Sequence edits to a minibinder against an archaeal UspA domain protein

The target is an archaeal protein containing a UspA (universal stress protein) domain, and the binder is an 80-residue miniprotein.

Target sequence: MYKKILIATDGSEHSEEAVRHGLTLAKRSSASVTALYVVEVTHPSRSIASPTSLLLKEQIEEHRELGKEIVEKVVQKGKEMGVDVEPVVAEGHPANEIIEHAKDHDLVVMGTLGRSGFSHLLVGSVAERVVRHAPIPVLVVRFKEHG

Starting binder sequence: MEEEFDFDVEFDDDISSFSSDAKIVILKISNKLRLIVGEKDGKPIIGLADLDGNLLPKKRYKLTKELLEPHKEIFEVLSE

The predicted pose of the binder on its target:
């Protein structure tokens, strides 16, 4: 039985399917939800003084604001359904942040696209790392094109 | 003693049943195994896979009420 559900979303259409399933599951289980958006930091900056570092900081800040909007939409959708949702925006490597936040939850819900080159059942690299390493069950919802 | 499951699910170890266009749910059930839930002809189908995503032959494993019952709500959501 799930009591705390972590829903990881990037605001994309394929993430929306995962959000819908996660909120429906939370409603049926009377679970609370954490909606998590991760601002990806894929290349460590050198120093704040360099022009490259300033451009990356501006990009990160834009994604933080986008992330706030995305998780707030999940809060509003949860409110419409009677589901308590806490919005969270984190920075880092998406899989690592999801795995870290999972430690305080009972289920991770996330979306993905497609299939891997090795198996039809493999998902995107973020989802695969989360499935492999998270300490709790992980529900990965694969996007339906005609949905 | 209960003689049957509360829900209707079917085993499948044919990878073509889990197409990329269908909704597929992956549920990690242990450090070694994944439960793969898909849909075929409007009904949920279940595969068992290793951590690398390779389907295991259904003749090797028998899904039981104890394995599936903790995840019942997921199957109900899939049926929508």
């Amino acid at each position: 039985m799930y009591k705390k559900i972590l829903i990881a979303t990037d605001g994309s259409e394929h993430s929306e399917e995962a959000v819908r399933h996660g909120l429906t599951l939370a409603k049926r289980s009377s679970a609370s939800v954490t909606a998590l958006y991760v601002v990806e930091v894929t290349h460590p900056s050198r120093s704040i003084a360099s022009p490259t570092s300033l451009l990356l900081k501006e990009q990160i800040e834009e994604h933080r604001e986008l992330g706030k909007e995305i998780v707030e939409k999940v809060v509003q959708k949860g409110k419409e359904m009677g589901v308590d949702v806490e919005p969270v925006v984190a920075e880092g490597h998406p899989a690592n942040e999801i795995i870290e936040h999972a430690k305080d939850h009972d289920l991770v819900v996330m979306g993905t696209l497609g299939r891997s080159g090795f198996s039809h059942l493999l998902v995107g690299s973020v989802a695969e790392r989360v499935v492999r390493h998270a300490p709790i069950p992980v529900l990965v919802v694969r996007f339906k094109e005609h949905g | 003693m209960e003689e049957e499951f509360d829900f209707d699910v079917e085993f499948d170890d044919d990878i073509s049943s889990f197409s990329s266009d269908a909704k597929i749910v992956i549920l990690k059930i242990s450090n070694k195994l994944r439960l793969i839930v898909g849909e075929k002809d409007g009904k949920p189908i279940i595969g068992l896979a290793d951590l690398d995503g390779n389907l295991l032959p259904k003749k090797r494993y028998k899904l039981t009420k104890e394995l599936l019952e903790p995840h019942k709500e997921i199957f109900e959501v899939l049926s929508e």

The site centres on the target strand from V138 to R142, flanked on one side by the H120–V123 loop and the helix bearing V131 and R132, and on the other by Y2 and the helix bearing H21, L25 and R28. All structures and binding effects described here, however plausible, are computed rather than measured. Each trial edits the parent sequence, meaning the best binder so far. Edited residues belong to the binder, and their contact partners to the target.

Trial 1. As long as I15W+L27F+I36V+E80H is included, the binder is predicted to underperform the parent sequence. In the parent, I15 in helix 1 rests on target H120, I36 in strand 2 rests on L121, loop residue E80 forms a salt bridge with R20, and L27 in strand 1 makes only faint contact. The variant cannot be placed reliably, so contacts do not explain the decline.

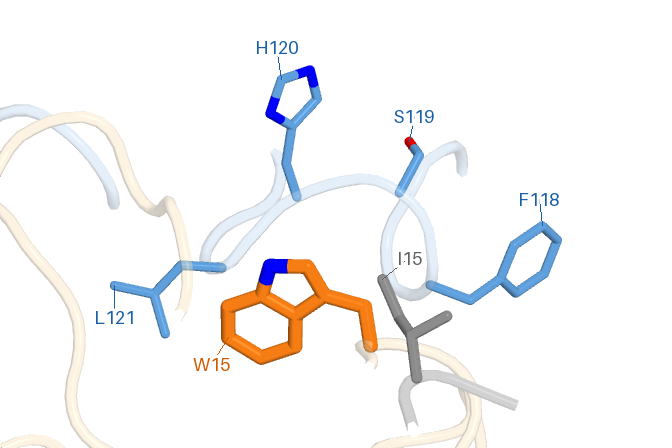
I15W beside target F118 to L121, with the old side chain gray, the new one orange and target residues blue. The close-ups each come from a single predicted structure, whose polar contacts are dashed; the discussion ignores those that don't recur across predictions.

Trial 2. Relative to the parent sequence, S19N+E73D+E76D+L78I is predicted to bind far better. S19 in helix 1 has no stable partner, whereas the longer amide of N19 hydrogen-bonds to the backbone of target H120 and L122 and lies against L121 and L122. In helix 3, D73 gains a hydrogen bond to the M1 backbone, D76 gives up a salt bridge with R28 but keeps its backbone bond, and I78 grazes H21 and L139.

The pose also moves, with binder I24 now pairing with target V140 instead of R142. Anchoring the target loop through N19 is a plausible source of the gain, though no edit is isolated. All four are carried forward.

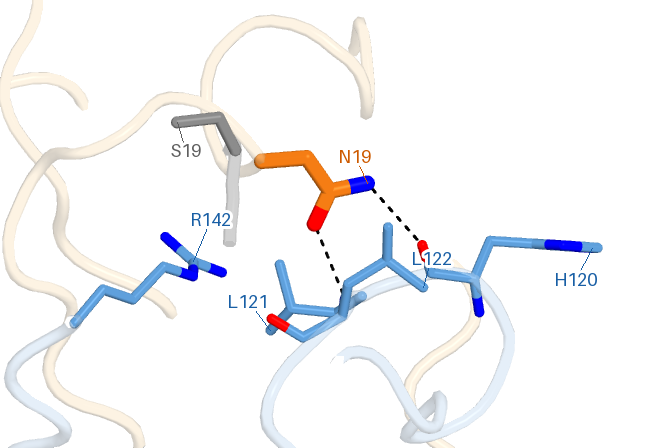
S19N with target H120, L121, L122 and R142, the old binder overlaid on the new pose.

Trial 3. The change I78A+E80Q is predicted to be strongly destabilizing for binding. Position 78 has little contact either way. E80, however, forms a salt bridge with target R20 and hydrogen bonds with H21 and R28, while neutral Q80 only brushes R28. The binder shifts and N19 loses its bonds to H120 and L122, so the cost may extend well beyond the edited positions.

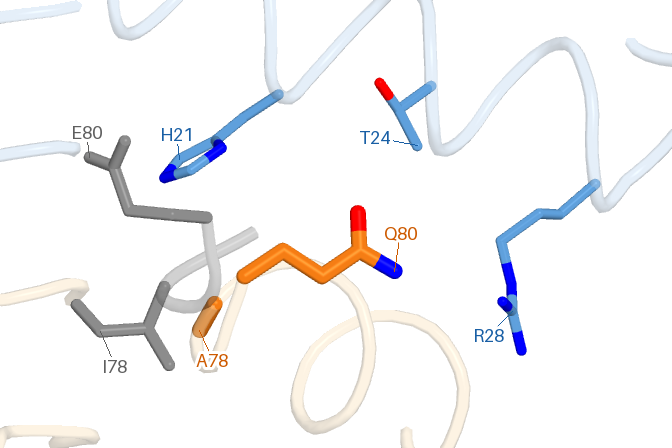
E80Q and I78A with target H21, T24 and R28, the old binder overlaid on the new pose.

Trial 4. With D21N+I26E+L51Y+I74M included, the binder is expected to fall far short of the parent sequence. I26 in strand 1 lies against target L121 and V131 and pairs with the V138 backbone. E26 loses these contacts and pairs with V140 in a displaced pose, which suggests that a charge is unwelcome on this nonpolar patch. Y51 gains a hydrogen bond to R132, M74 trades P137 for L139, and N21 remains peripheral.

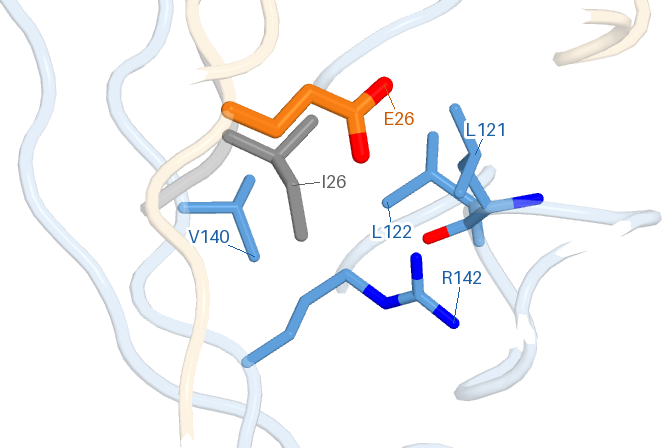
I26E with target L121, L122, V140 and R142, the old binder overlaid on the new pose.

Trial 5. Compared with the parent sequence, K23Y+V77I is predicted to bind much worse. K23 in strand 1 lies across target H21 and V141, and V77 in helix 3 sits in a pocket formed by Y2, L25, L107 and L139. Both edits add bulk, but no dependable pose emerges to show whether either one clashes.

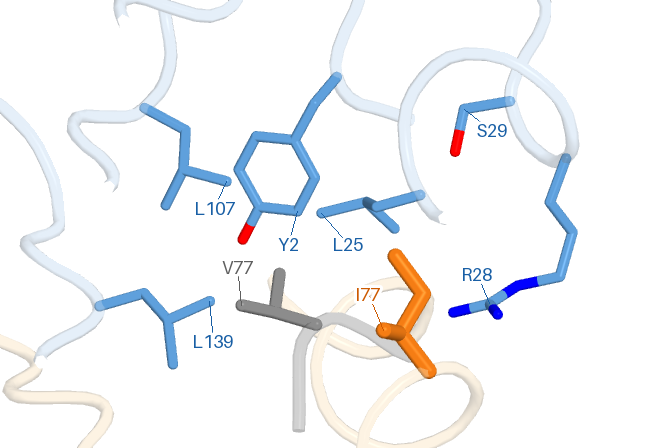
V77I with target Y2, L25, L107 and L139, the variant overlaid on the parent's pose.

Trial 6. The modelled effect of F18D+V25F+G53Y+S79Y on binding is strongly destabilizing. D18 loses the backbone bond that F18 makes to target R142, and Y79 loses that of S79 to R28. V25 in strand 1 touches both V138 and L139, but the larger F25 reaches only L139, and Y53 adds only glancing contacts. The pose moves and binder I15 leaves H120 and L121, so several losses may contribute.

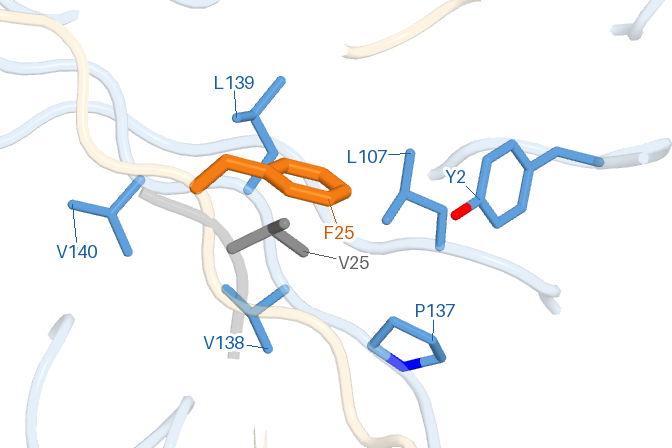
V25F with target Y2, L107 and P137 to V140.

Trial 7. When it carries D21L+V77I, the binder is predicted to outbind the parent sequence. Loop residue D21 only skims target R142 and K144, whereas L21 makes a backbone hydrogen bond to R142. I77 keeps every contact of V77, and its extra carbon may fill the nonpolar pocket more fully, although binder I74 loses touch with P137. Both edits are carried forward, with credit unresolved. Since I77 is accommodated here, K23Y becomes the likelier liability in trial 5.

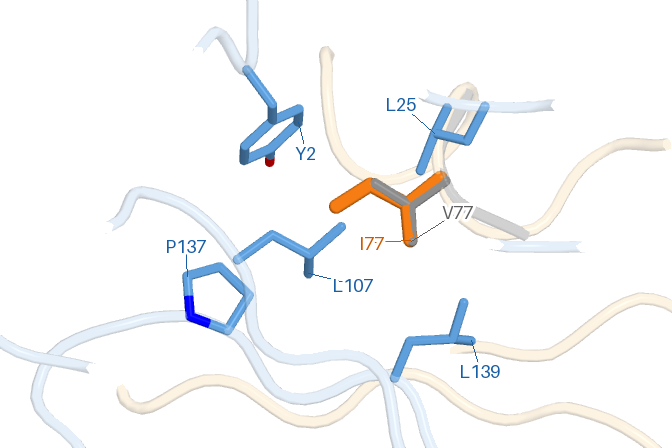
V77I with target Y2, L25, L107, P137 and L139.

Trial 8. Relative to the parent sequence, N19H+K23N is expected to bind far worse. In the parent, N19 hydrogen-bonds to target H120, L122 and R142, but H19 retains only a backbone bond to R142. Its ring apparently cannot reproduce the geometry of the amide. The shorter N23 also gives up close contact with target H21 and V141.

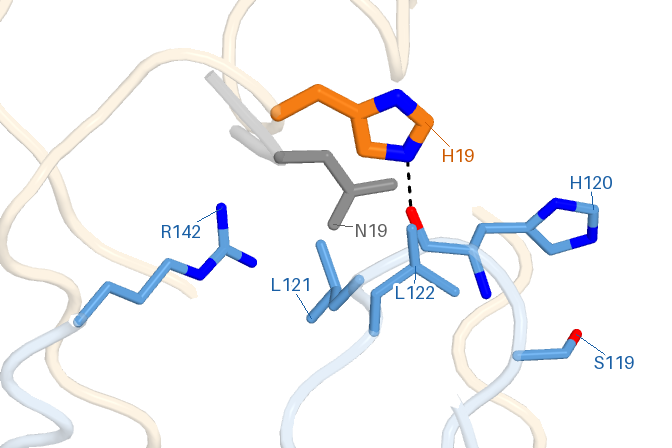
N19H with target S119 to L122 and R142.

Trial 9. The change A22R+D73P is computed to be destabilizing for binding. Loop position 22 keeps its backbone bond to target R142. P73 loses the hydrogen bond of D73 to M1 and most of its contact with Y2, as might be expected of a side chain with no polar group. Binder S79 also loses a bond to R28.

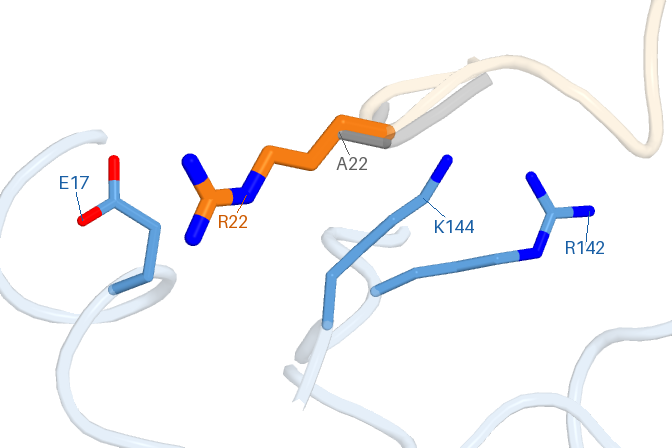
A22R with target E17, R142 and K144.

Trial 10. With I15T+N19L+V25A+I26V included, the binder is predicted to perform far below the parent sequence. T15 leaves target H120 and L121, and L19 has no side-chain group able to hydrogen-bond to that loop. A25 and V26 lose their nonpolar contacts, and the strand slips so that V26 pairs with V140 instead of V138. Trimming three hydrophobic side chains while removing the amide probably leaves too little to hold the pose.

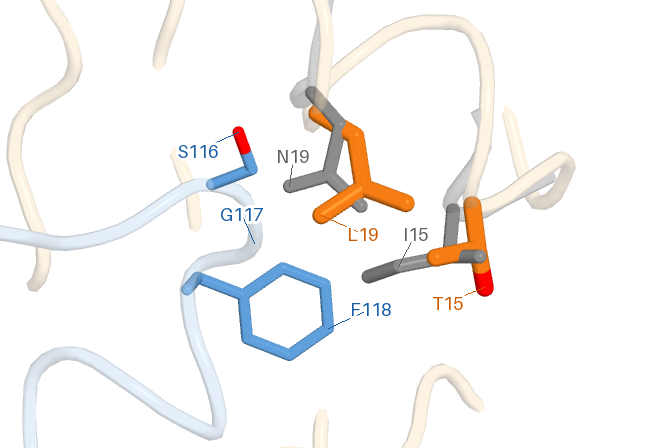
N19L and I15T with target S116, G117 and F118, the old binder overlaid on the new pose.

Trial 11. Compared with the parent sequence, I15E+I24L+V25I+D52N is predicted to bind worse. E15 gains a hydrogen bond to target H120, but both E15 and L24 lose contact with L121, and I25 loses V138. In a binder loop, N52 replaces the salt bridge to R132 with a neutral hydrogen bond. Binder N19 also comes off L121, so poorer coverage of that leucine may matter.

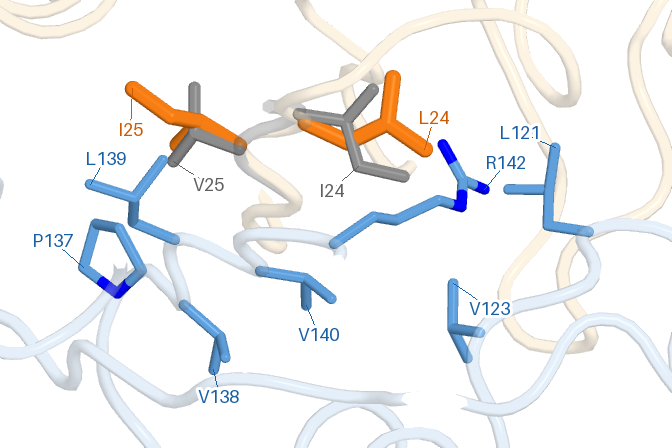
I24L and V25I with target L121, V123, P137 to V140 and R142.

Trial 12. The modelled effect of N19L+E80Q on binding is strongly destabilizing. L19 still touches target L121 but makes none of the hydrogen bonds of N19, which suggests that nonpolar contact alone is a poor substitute. Q80 rests on target L25 and lacks the backbone bond of E80 to R28. E80Q also appears in trial 3, so it may share the cost.

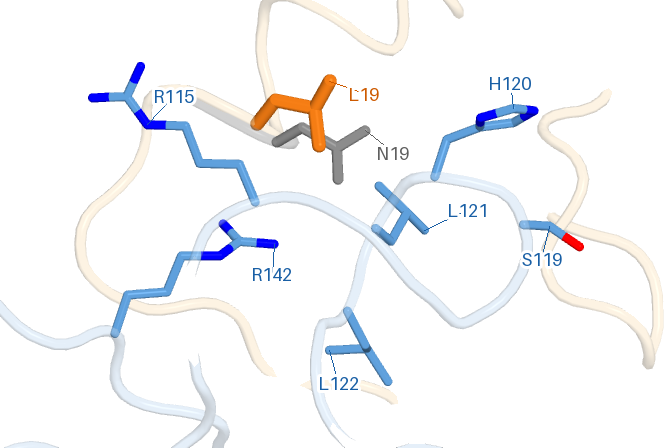
N19L with target R115, S119 to L122 and R142.

Trial 13. As long as V25D+I74L is included, the binder is expected to trail the parent sequence by a wide margin. D25 hydrogen-bonds to target H21 but loses V138 and places a charge against nonpolar L139, which L74 now also touches. The strand slips, with binder I26 pairing with V140 and binder A22 releasing R142. A carboxylate seems poorly suited to position 25.

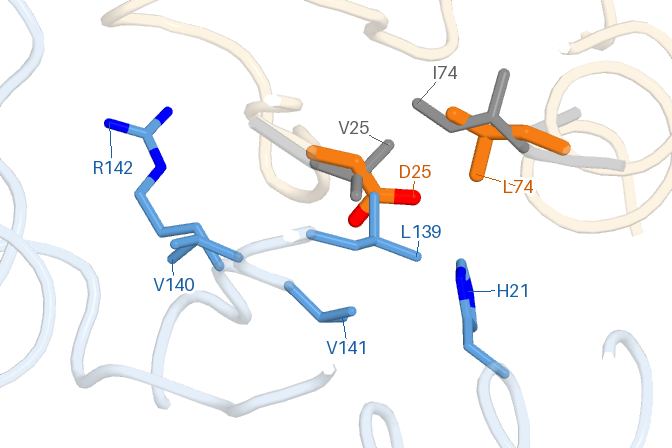
V25D and I74L with target H21 and L139 to R142, the old binder overlaid on the new pose.

Trial 14. Relative to the parent sequence, A22R+I26V is predicted to bind worse. Both positions keep their backbone bonds. R22 brings a positive charge close to target K144, and the smaller V26 keeps V131 but no longer reaches L121. Either the repulsion or the lost packing could account for the decline.

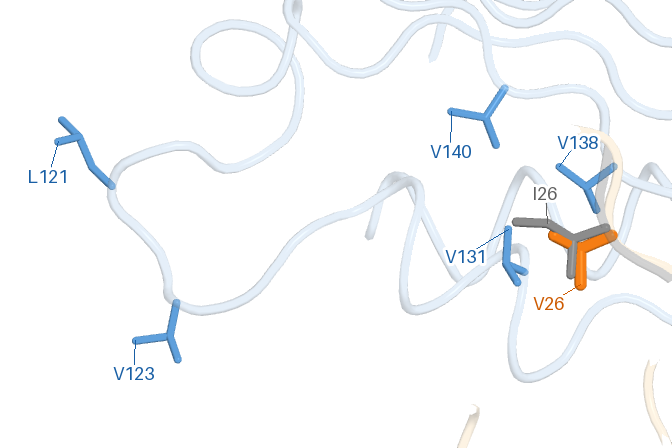
I26V with target L121, V123, V131, V138 and V140.

Trial 15. The change I15L+N19G+I77E+E80Q is computed to be strongly destabilizing for binding. E77 abandons the nonpolar pocket for a salt bridge with target R28 and a hydrogen bond to H21. L15 and G19 keep only faint contacts, Q80 has no stable partner, and the pose shifts. The new salt bridge apparently cannot offset losses on both flanks of the site.

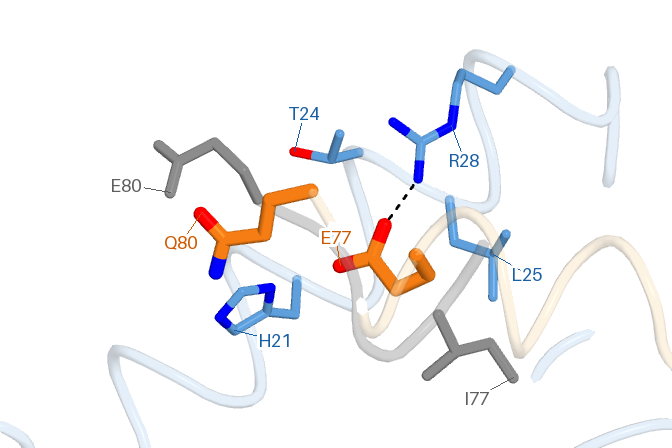
I77E and E80Q with target H21, T24, L25 and R28, the old binder overlaid on the new pose.

Trial 16. With N19D+I24V included, the binder is predicted to fall well behind the parent sequence. Aspartate resembles asparagine in shape but cannot donate a side-chain hydrogen bond, which may be why D19 engages target G117 to S119 instead of H120 to L122. V24 keeps its pairing with V140 but trades L121 for F118, and binder D52 loses its salt bridge to R132.

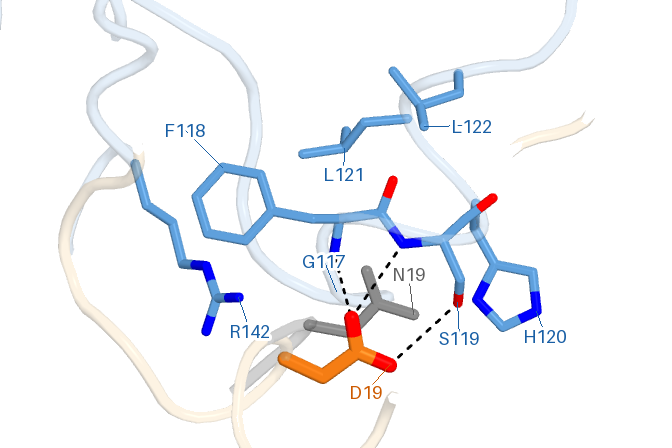
N19D with target G117 to L122 and R142.

Trial 17. Compared with the parent sequence, I24R+L27E+D52E+I77M is expected to bind far worse. Two charges replace strand residues that rest on target L121 and P137, while the other edits lengthen the partner of R132 and the pocket residue at 77. The charges are plausible culprits, but without a reliable pose the cause remains open.

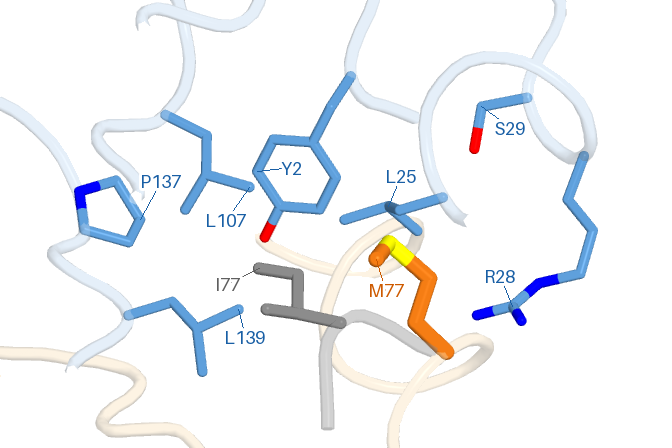
I77M with target Y2, L25, L107, P137 and L139, the variant overlaid on the parent's pose.

Trial 18. The modelled effect of N19Y+L21F on binding is strongly destabilizing. F21 keeps the backbone bond of L21 to target R142. Y19 is left with only a backbone bond to R142, and binder I15 loses H120 and L121. The aromatic ring probably cannot fit against the target loop as the small amide does.

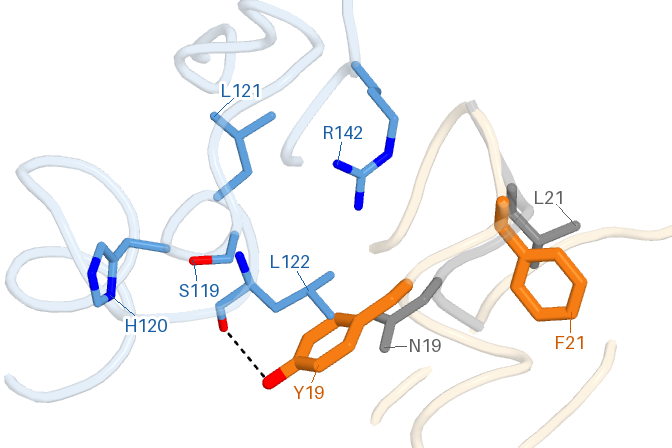
N19Y and L21F with target S119 to L122 and R142.

The best design overall comes from trial 7 and differs from the start by S19N+D21L+E73D+E76D+V77I+L78I. It is predicted to bind far better than the starting binder, with a confidently modelled interface.

Final binder sequence: MEEEFDFDVEFDDDISSFNSLAKIVILKISNKLRLIVGEKDGKPIIGLADLDGNLLPKKRYKLTKELLEPHKDIFDIISE

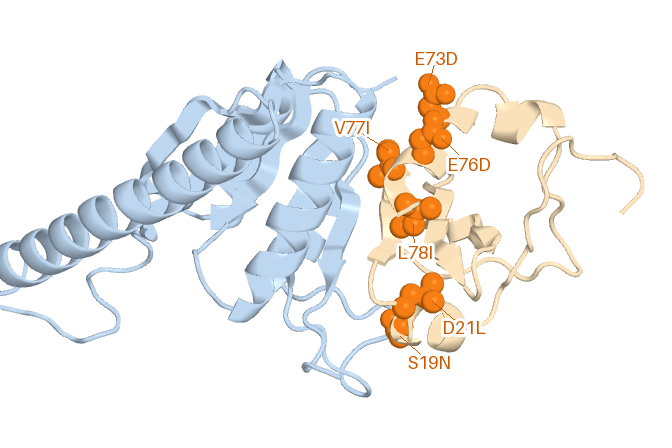
The final complex, with the target pale blue, the binder pale orange and side chains that differ from the start as orange spheres.

The predictions favor a binder strand that pairs with the target's edge strand, with binder positions 22, 24 and 26 bonded to target R142, V140 and V138. Branched nonpolar side chains suit this strand, with isoleucine at 24 and 26 covering target L121, and valine at 25 against V138 and L139. On one flank, the predictions favor asparagine at binder position 19, bonded to the backbone of the target loop, with I15 against H120 and L121 and D52 paired with R132. On the other, they favor I77 in the pocket of target Y2, L25, L107 and L139, with D73 at the target's N-terminus and the binder's last residues bonded to R28.

The changes to avoid are replacement of binder N19, charges at positions 24 to 27 or 77, smaller side chains over target L121, arginine at 22, loss of K23 and glutamine at 80. Every trial combines several edits, so these preferences are inferred from recurring patterns and not from isolated substitutions.